# A nanobody against the ribonuclease P protein

The surface this nanobody covers is largely helical, with an adjoining loop and the end of a strand, and it mixes hydrophobic side chains with charges of both signs. It belongs to the ribonuclease P protein component from Mycoplasmatota, and the sequence shown may be one domain of it. All structures and outcomes here are computed, so a verdict on binding describes a predicted interface that no experiment has tested.

Target: MKKRFRVKKSEQIEKIVHTRKMVKNPYFRLYKRENHDLPHFRFAVSVSKKYGKAHERNKVKRQIRAIVAAQTIRKSIDFLIVVSPQTKSLSFAAMQEALCSLLARHNIIEVS

Starting nanobody: EVQLVESGGGLVQAGGSLRLSCVASGITISRTLMAWYRQPPGNERDWVATIFKSGTDYADSVKGRFTVSRDNAKNTLYLQMNSLEPEDTATYYCWDLRREIWGQGTLVTVSS

Computed backbone of the complex, before any changes:
Amino acid sequence: MKKRFRVKKSEQIEKIVHTRKMVKNPYFRLYKRENHDLPHFRFAVSVSKKYGKAHERNKVKRQIRAIVAAQTIRKSIDFLIVVSPQTKSLSFAAMQEALCSLLARHNIIEVS
Amino acid sequence: EVQLVESGGGLVQAGGSLRLSCVASGITISRTLMAWYRQPPGNERDWVATIFKSGTDYADSVKGRFTVSRDNAKNTLYLQMNSLEPEDTATYYCWDLRREIWGQGTLVTVSS
Repeated sequence: MKKRFRVKKSEQIEKIVHTRKMVKNPYFRLYKRENHDLPHFRFAVSVSKKYGKAHERNKVKRQIRAIVAAQTIRKSIDFLIVVSPQTKSLSFAAMQEALCSLLARHNIIEVS
Repeated sequence: EVQLVESGGGLVQAGGSLRLSCVASGITISRTLMAWYRQPPGNERDWVATIFKSGTDYADSVKGRFTVSRDNAKNTLYLQMNSLEPEDTATYYCWDLRREIWGQGTLVTVSS
């Protein structure tokens, strides 16, 4: 995933959370806001220490970035993916199903 | 119009079994992400199980006792509940996670 598509600053992450435009399922919480400053999207992945050890948290971040990279995502949005500890038990295929259903529900991707 | 109709609830003694059904119309169950939730009396809805194309996921409290399955020909989702305990007493709901559509629920009462 190209670094230009990542939200890195905590201030920008807080702006996304404070929009209160959130959808969730048992596995993810997903926040979205408009970002008129950019002609593309950006996103961040948040994984709490309750999820697991550092290598486990880094692994799920990589998996989520791979899932997002495979999607056609709408322009001019910032979004935050918050990972529930419950997601740890999922296979990659199940994780993809759960995350993509939420991306579609929040109008971040198109669903055919 | 999308509808989900749960059935199969009732009164059962502890240690017993029940099979709940969720008949869907307006959607194709084999193509959607489905879940079972339950609402114990006076409490919020709790997640019970999720069925993916790639497998299933269960709450720790029901693992080994409950099984989710689909009958695609009948467009029906099932919850087989074995070794029932009084704490399983709740109204059970099926849920289309992608569309955020709930059924009306079916009451399960487990007596000791």

Numbering runs sequentially along each chain, without an antibody scheme. Each round makes one substitution in the parent, the best nanobody so far, and is judged against it.

## The CDR2 patch and the CDR3 rim

What does Ser54 to Gln do in CDR2? The variant ranks level with the parent, which stays. Serine hydrogen-bonds to the target's Glu97 and Ala94 backbone, whereas glutamine makes no lasting contact. The contacts do not explain why that loss costs so little.

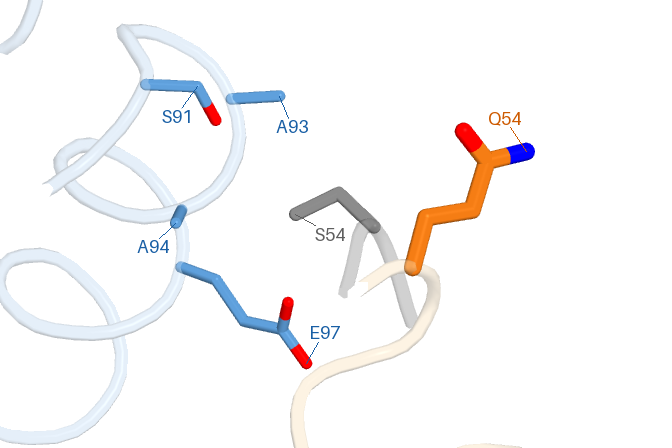
Ser54 to Gln near target Ser91, Ala93, Ala94 and Glu97, with the old side chain gray, the new one orange and the target's residues blue. Each close-up shows one of several predicted models, with close polar atoms joined by dashes; the description keeps to bonds found in a majority of the models.

How does Thr50 to Leu fare in the same loop? It scores far below the parent. Threonine rests against the target's Tyr27 and hydrogen-bonds to it, but with leucine no reliable binding arrangement emerges. A larger side chain without a hydroxyl probably fits this spot badly.

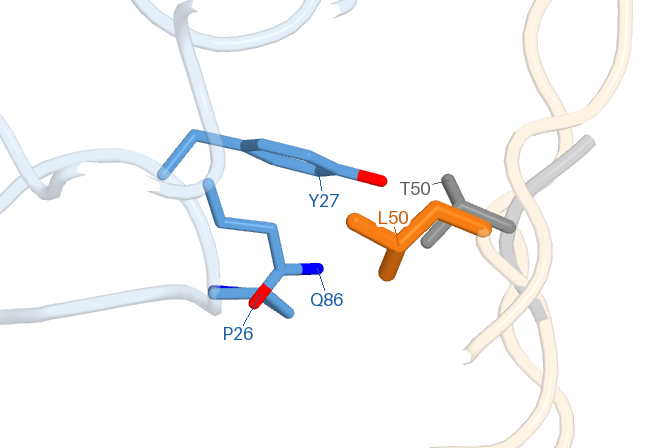
Thr50 to Leu, laid onto the parent's pose, with target Pro26, Tyr27 and Gln86.

What follows from Asp57 to Glu, also in CDR2? This is a much poorer predicted binder. Aspartate hydrogen-bonds to the target's Tyr27 and Ser89 and lies against Tyr27 and Leu90. Glutamate keeps only the Leu90 contact, and the binder's Ser54 loses its bonds to target Glu97. The charge is unchanged, so the extra carbon likely misplaces the carboxylate.

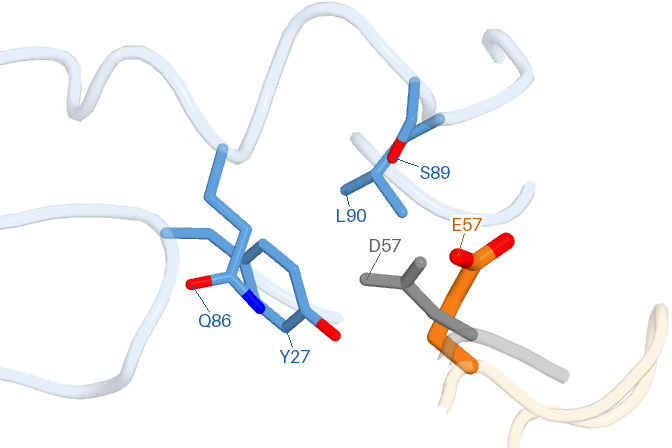
Asp57 to Glu with target Tyr27, Gln86, Ser89 and Leu90.

Over in CDR3, what comes of Arg98 to Gln? It scores about the same, and the parent is retained. Arginine only grazes the target's Ser101, Ala104, Arg105 and Val111, and glutamine brushes all but Val111. This peripheral position seems to depend little on its charge.

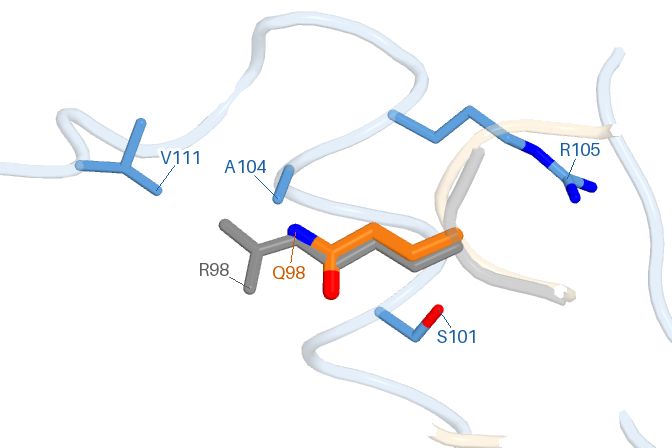
Arg98 to Gln with target Ser101, Ala104, Arg105 and Val111.

Back in CDR2, how does Thr50 to Arg turn out? The variant is expected to be a far weaker binder. As with leucine, the complex cannot be placed with confidence. Arginine can donate hydrogen bonds, so polarity alone seems insufficient beside the target's Tyr27, where threonine's compactness probably matters.

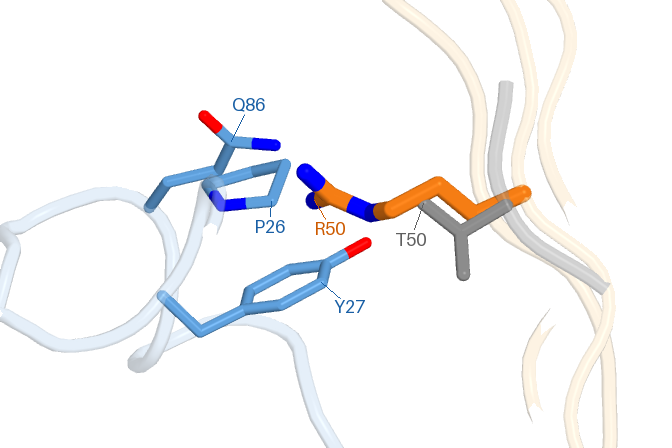
Thr50 to Arg, laid onto the parent's pose, with target Pro26, Tyr27 and Gln86.

## Around the target's Glu97 and Arg105

What happens with Leu33 to Ile in CDR1? It ranks worse than the parent. Leucine skims the target's Glu97, Ala98 and Ser101, while isoleucine presses on Glu97. Branching nearer the backbone may push hydrophobic bulk against an acidic residue that also serves CDR2.

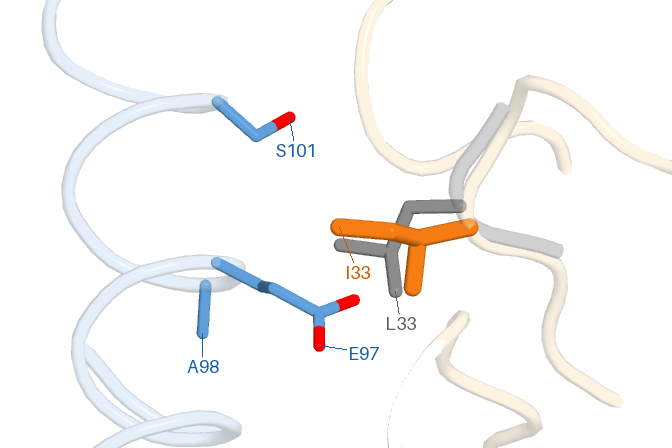
Leu33 to Ile with target Glu97, Ala98 and Ser101.

How does the design respond to Lys53 to Pro in CDR2? It ranks far worse. Lysine lies along the target's Glu97, with a backbone hydrogen bond between them, and proline holds no stable contact. The binder's Ser54 also loses its backbone bond to Glu97, which the binder's Leu33 now leans on. Proline lacks an amide hydrogen and restricts the backbone, so it plausibly disturbs the loop.

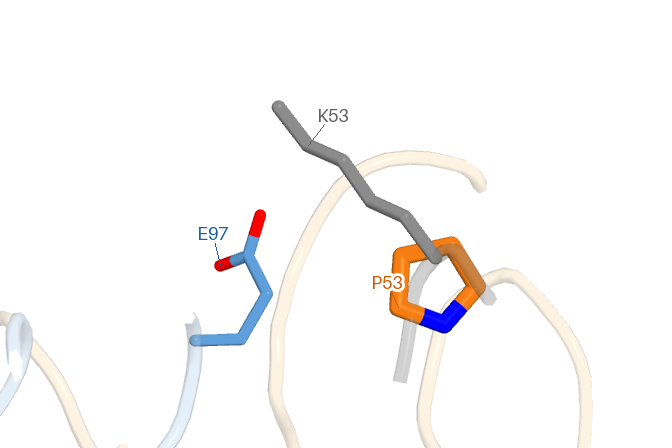
Lys53 to Pro with target Glu97.

What about Leu97 to Ile in the binder's CDR3? The result is a poorer predicted binder. Both side chains sit against the target's Asn25, and isoleucine adds a backbone hydrogen bond to target Arg105. These contacts leave the decline unexplained.

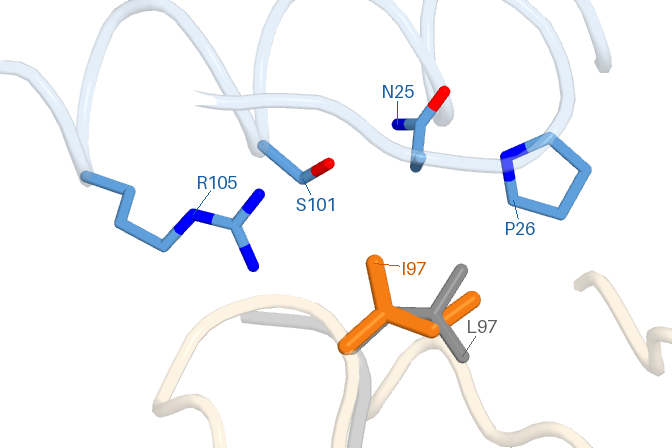
Leu97 to Ile with target Asn25, Pro26, Ser101 and Arg105.

Where does Glu100 to Asp, further along CDR3, leave the design? It scores above the parent and takes its place. Either acid lies against the target's Arg105 and forms a salt bridge with it. The binder's Trp95 gains contact with target Asn25, although its Ser54 loses hydrogen bonds to target Glu97. The shorter acid may let CDR3 settle closer while keeping the opposite charges paired.

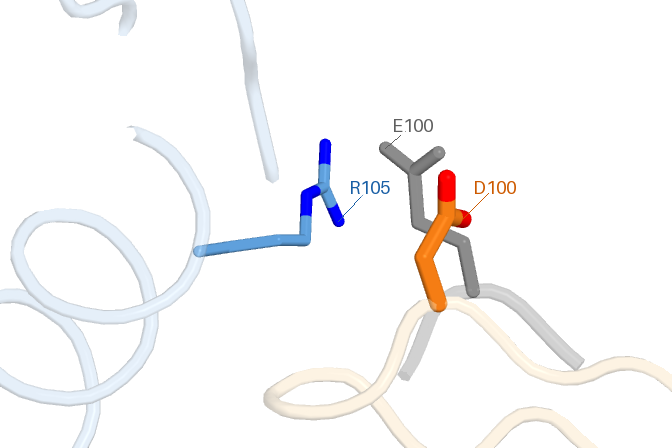
Glu100 to Asp with target Arg105.

With Asp100 carried forward, what does Lys53 to Arg do? The two designs rank alike, so lysine stays. Arginine preserves both the close contact and the backbone hydrogen bond with the target's Glu97. Unlike proline, either long, basic residue appears to suit this acidic neighbor.

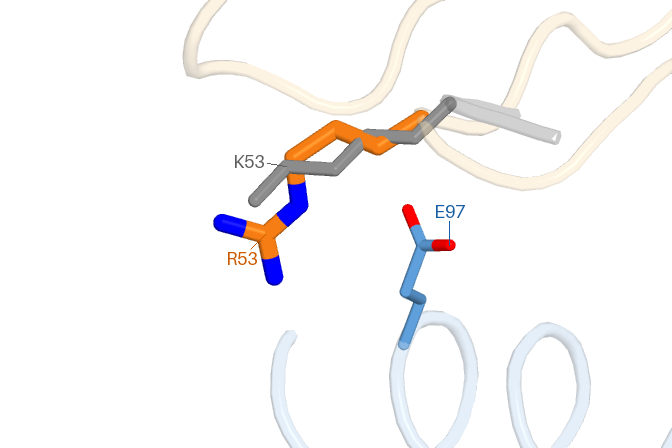
Lys53 to Arg with target Glu97.

How does Asp57 to Val compare? It is expected to be a weaker binder. In this parent, aspartate hydrogen-bonds to the target's Tyr27 and Gln86 and nestles against Tyr27. Valine has no polar side-chain group and merely brushes target Tyr27, Ser89 and Leu90. Taken with glutamate, this suggests that the site needs both short reach and hydrogen-bond acceptors.

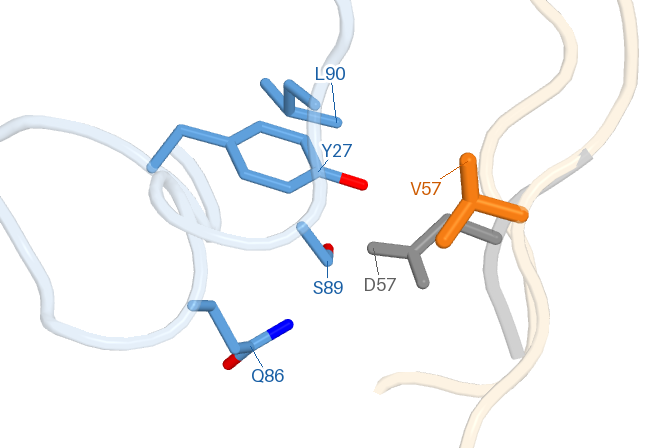
Asp57 to Val with target Tyr27, Gln86, Ser89 and Leu90.

What is the effect of Leu33 to Ala? The variant is a better predicted binder and becomes the parent. Leucine's light contacts with the target's Glu97, Ala98 and Ser101 shrink to a faint one with Glu97. Meanwhile the binder's Phe52 gains contact with target Ala98, and its Ser54 forms hydrogen bonds involving backbone atoms with target Ala94 and Glu97. Removing bulk seems to let CDR2 seat more fully on the helix.

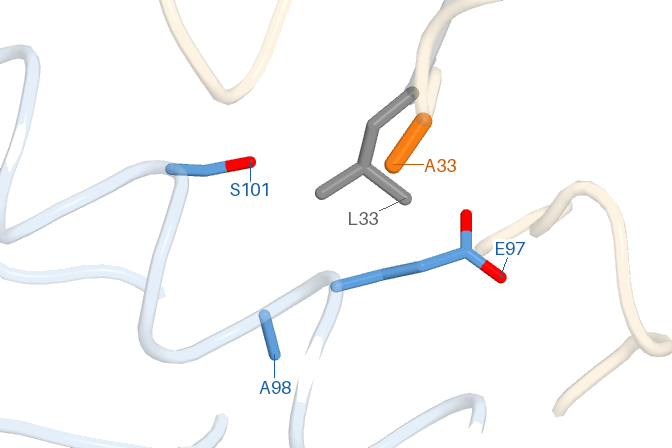
Leu33 to Ala with target Glu97, Ala98 and Ser101.

With Ala33 and Asp100 in place, how does Ser54 to Ile do? It falls to a score far below the parent's. Serine's hydrogen bonds to the target's Ala94 and Glu97 vanish, and isoleucine finds no lasting partner. The binder's Ala33 now meets target Glu97 and makes a backbone bond with it. Glutamine shed serine's bonds without penalty in an earlier parent, so isoleucine's branched, hydrophobic shape may be the greater problem.

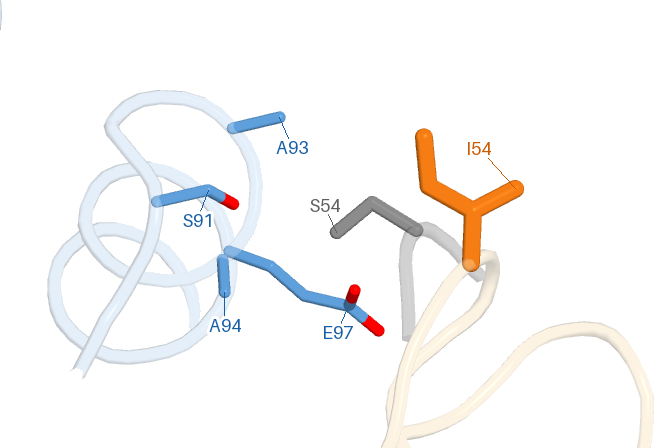
Ser54 to Ile with target Ser91, Ala93, Ala94 and Glu97.

## Between the target's Tyr27 and the helix

What does Phe52 to Tyr bring to CDR2? It brings a much worse ranking. Phenylalanine fits among the target's Tyr27, Leu90, Ala94, Glu97 and Ala98, but the tyrosine variant yields no trustworthy model of the complex. The only addition is a hydroxyl, which may find neither room nor a partner in this largely hydrophobic patch.

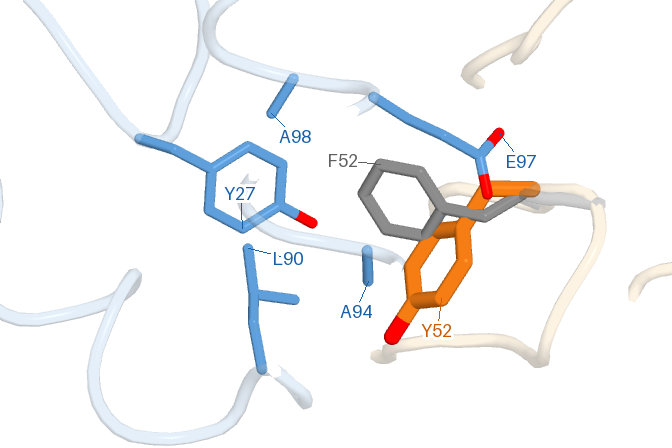
Phe52 to Tyr, laid onto the parent's pose, with target Tyr27, Leu90, Ala94, Glu97 and Ala98.

And what of Phe52 to Leu? This variant is expected to be a much weaker binder. Leucine reaches the target's Ala94 and Glu97 but misses Tyr27, Leu90 and Ala98. The binder's Ser54 comes to rest on target Ala93 and Ala94, while its Asp57 loses target Leu90. Leucine apparently underfills a space that the unmodified ring matches.

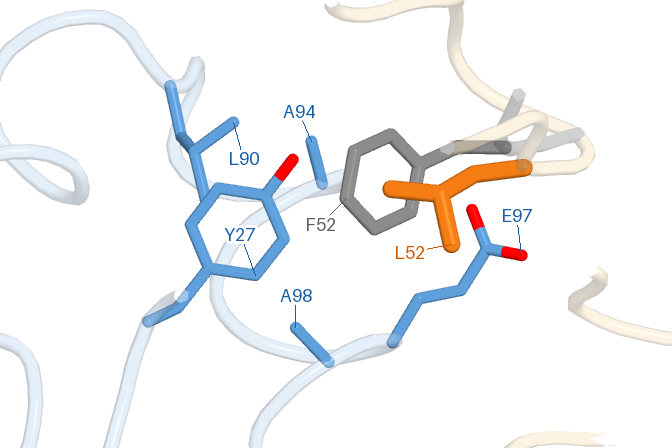
Phe52 to Leu with target Tyr27, Leu90, Ala94, Glu97 and Ala98.

## CDR3 and CDR1 along the helix

How does Asp100 to Trp work out? It is a far poorer predicted binder. In this parent, aspartate lies against the target's Arg105, though without a clear salt bridge. With tryptophan, the nanobody's placement becomes uncertain. Both the added bulk and the lost negative charge could contribute.

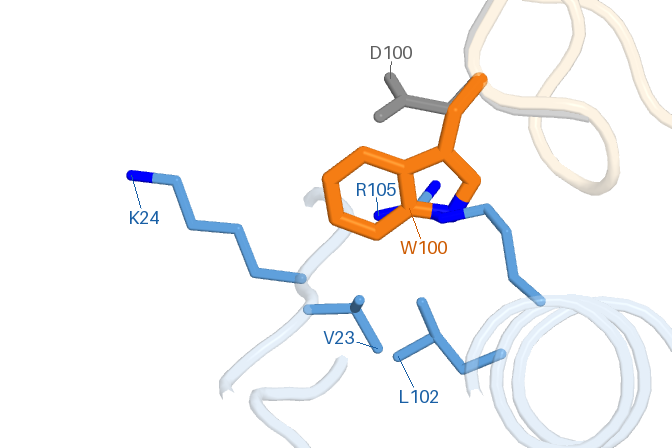
Asp100 to Trp, laid onto the parent's pose, with target Val23, Lys24, Leu102 and Arg105.

What changes with Asp100 to Asn? The design scores far below the parent. Asparagine leaves the target's Arg105 and only skirts target Thr72 and Ile109, suggesting a different binding position. Since it is nearly aspartate's size and shape, the missing charge is the likely cause.

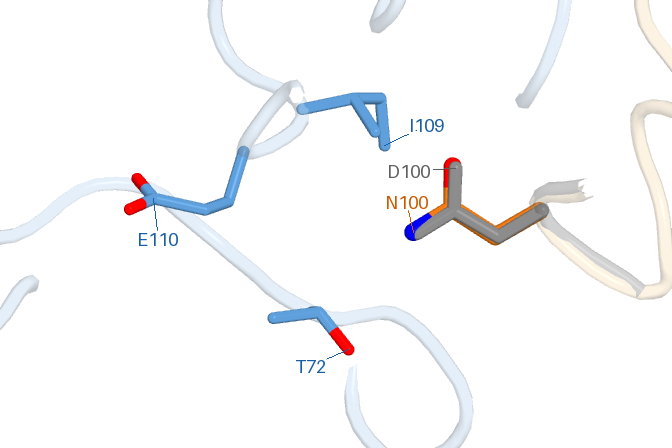
Asp100 to Asn, with the parent laid onto the new pose, near target Thr72, Ile109 and Glu110.

In CDR1, what comes of Ala33 to His? The variant ranks much worse. Alanine hardly reaches the target's Glu97, whereas histidine presses against it and forms a hydrogen bond. Elsewhere, the binder's Asp57 loses its bond to target Gln86. As with isoleucine, closer contact here accompanies a poorer prediction, perhaps because bulk keeps CDR2 from seating well.

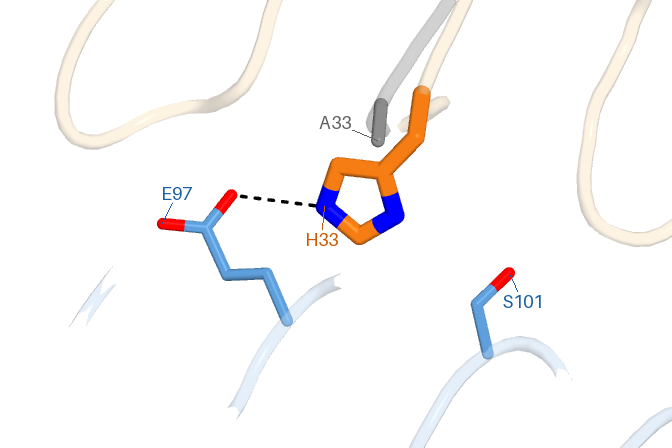
Ala33 to His with target Glu97 and Ser101.

What does Asp100 to Val do? It is expected to be a far weaker binder. Aspartate's contact with the target's Arg105 gives way to a complex with no dependable arrangement. Valine is compact but uncharged, which again points to a need for an acid.

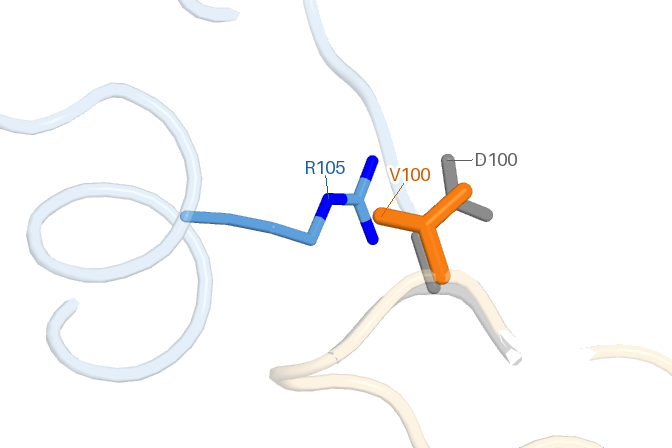
Asp100 to Val, laid onto the parent's pose, with target Arg105.

## What this target wants from a binder

The best design carries Leu33 to Ala and Glu100 to Asp. It ranks far better than the starting nanobody, and its interface is predicted with confidence.

Final nanobody: EVQLVESGGGLVQAGGSLRLSCVASGITISRTAMAWYRQPPGNERDWVATIFKSGTDYADSVKGRFTVSRDNAKNTLYLQMNSLEPEDTATYYCWDLRRDIWGQGTLVTVSS

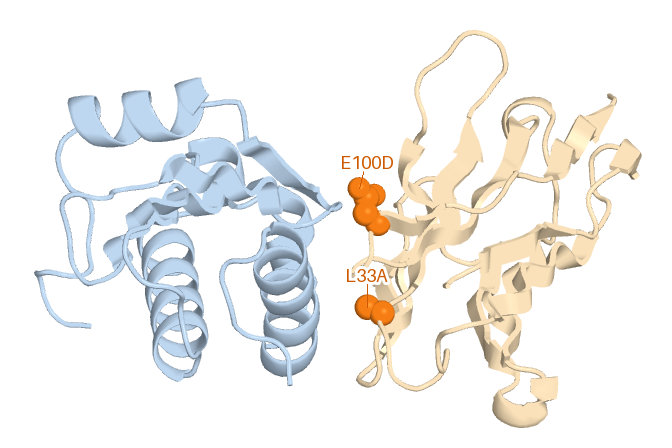
The whole final complex, with the target pale blue, the binder pale orange and the side chains that differ from the start as orange spheres.

The predictions favor an interface centered on the binder's CDR2. Phe52 supplies an aromatic ring between the target's Tyr27 and the helix, while the short, polar Thr50 and Asp57 hydrogen-bond to that tyrosine. Facing the target's Glu97, binder position 53 accepts lysine or arginine, and position 54 takes serine or, in the starting design, glutamine.

Around this core, the predictions favor a small side chain at binder position 33, leucine over isoleucine at 97, and an acid at 100, preferably aspartate, facing the target's Arg105. Binder position 98 tolerates glutamine. The binder's Trp47 and Trp95 also rest on the target but were never varied.

The changes to avoid in the binder, by these predictions, are bulk at 33 or 50, tyrosine or leucine at 52, proline at 53, isoleucine at 54, a longer or nonpolar side chain at 57, and loss of the negative charge at 100.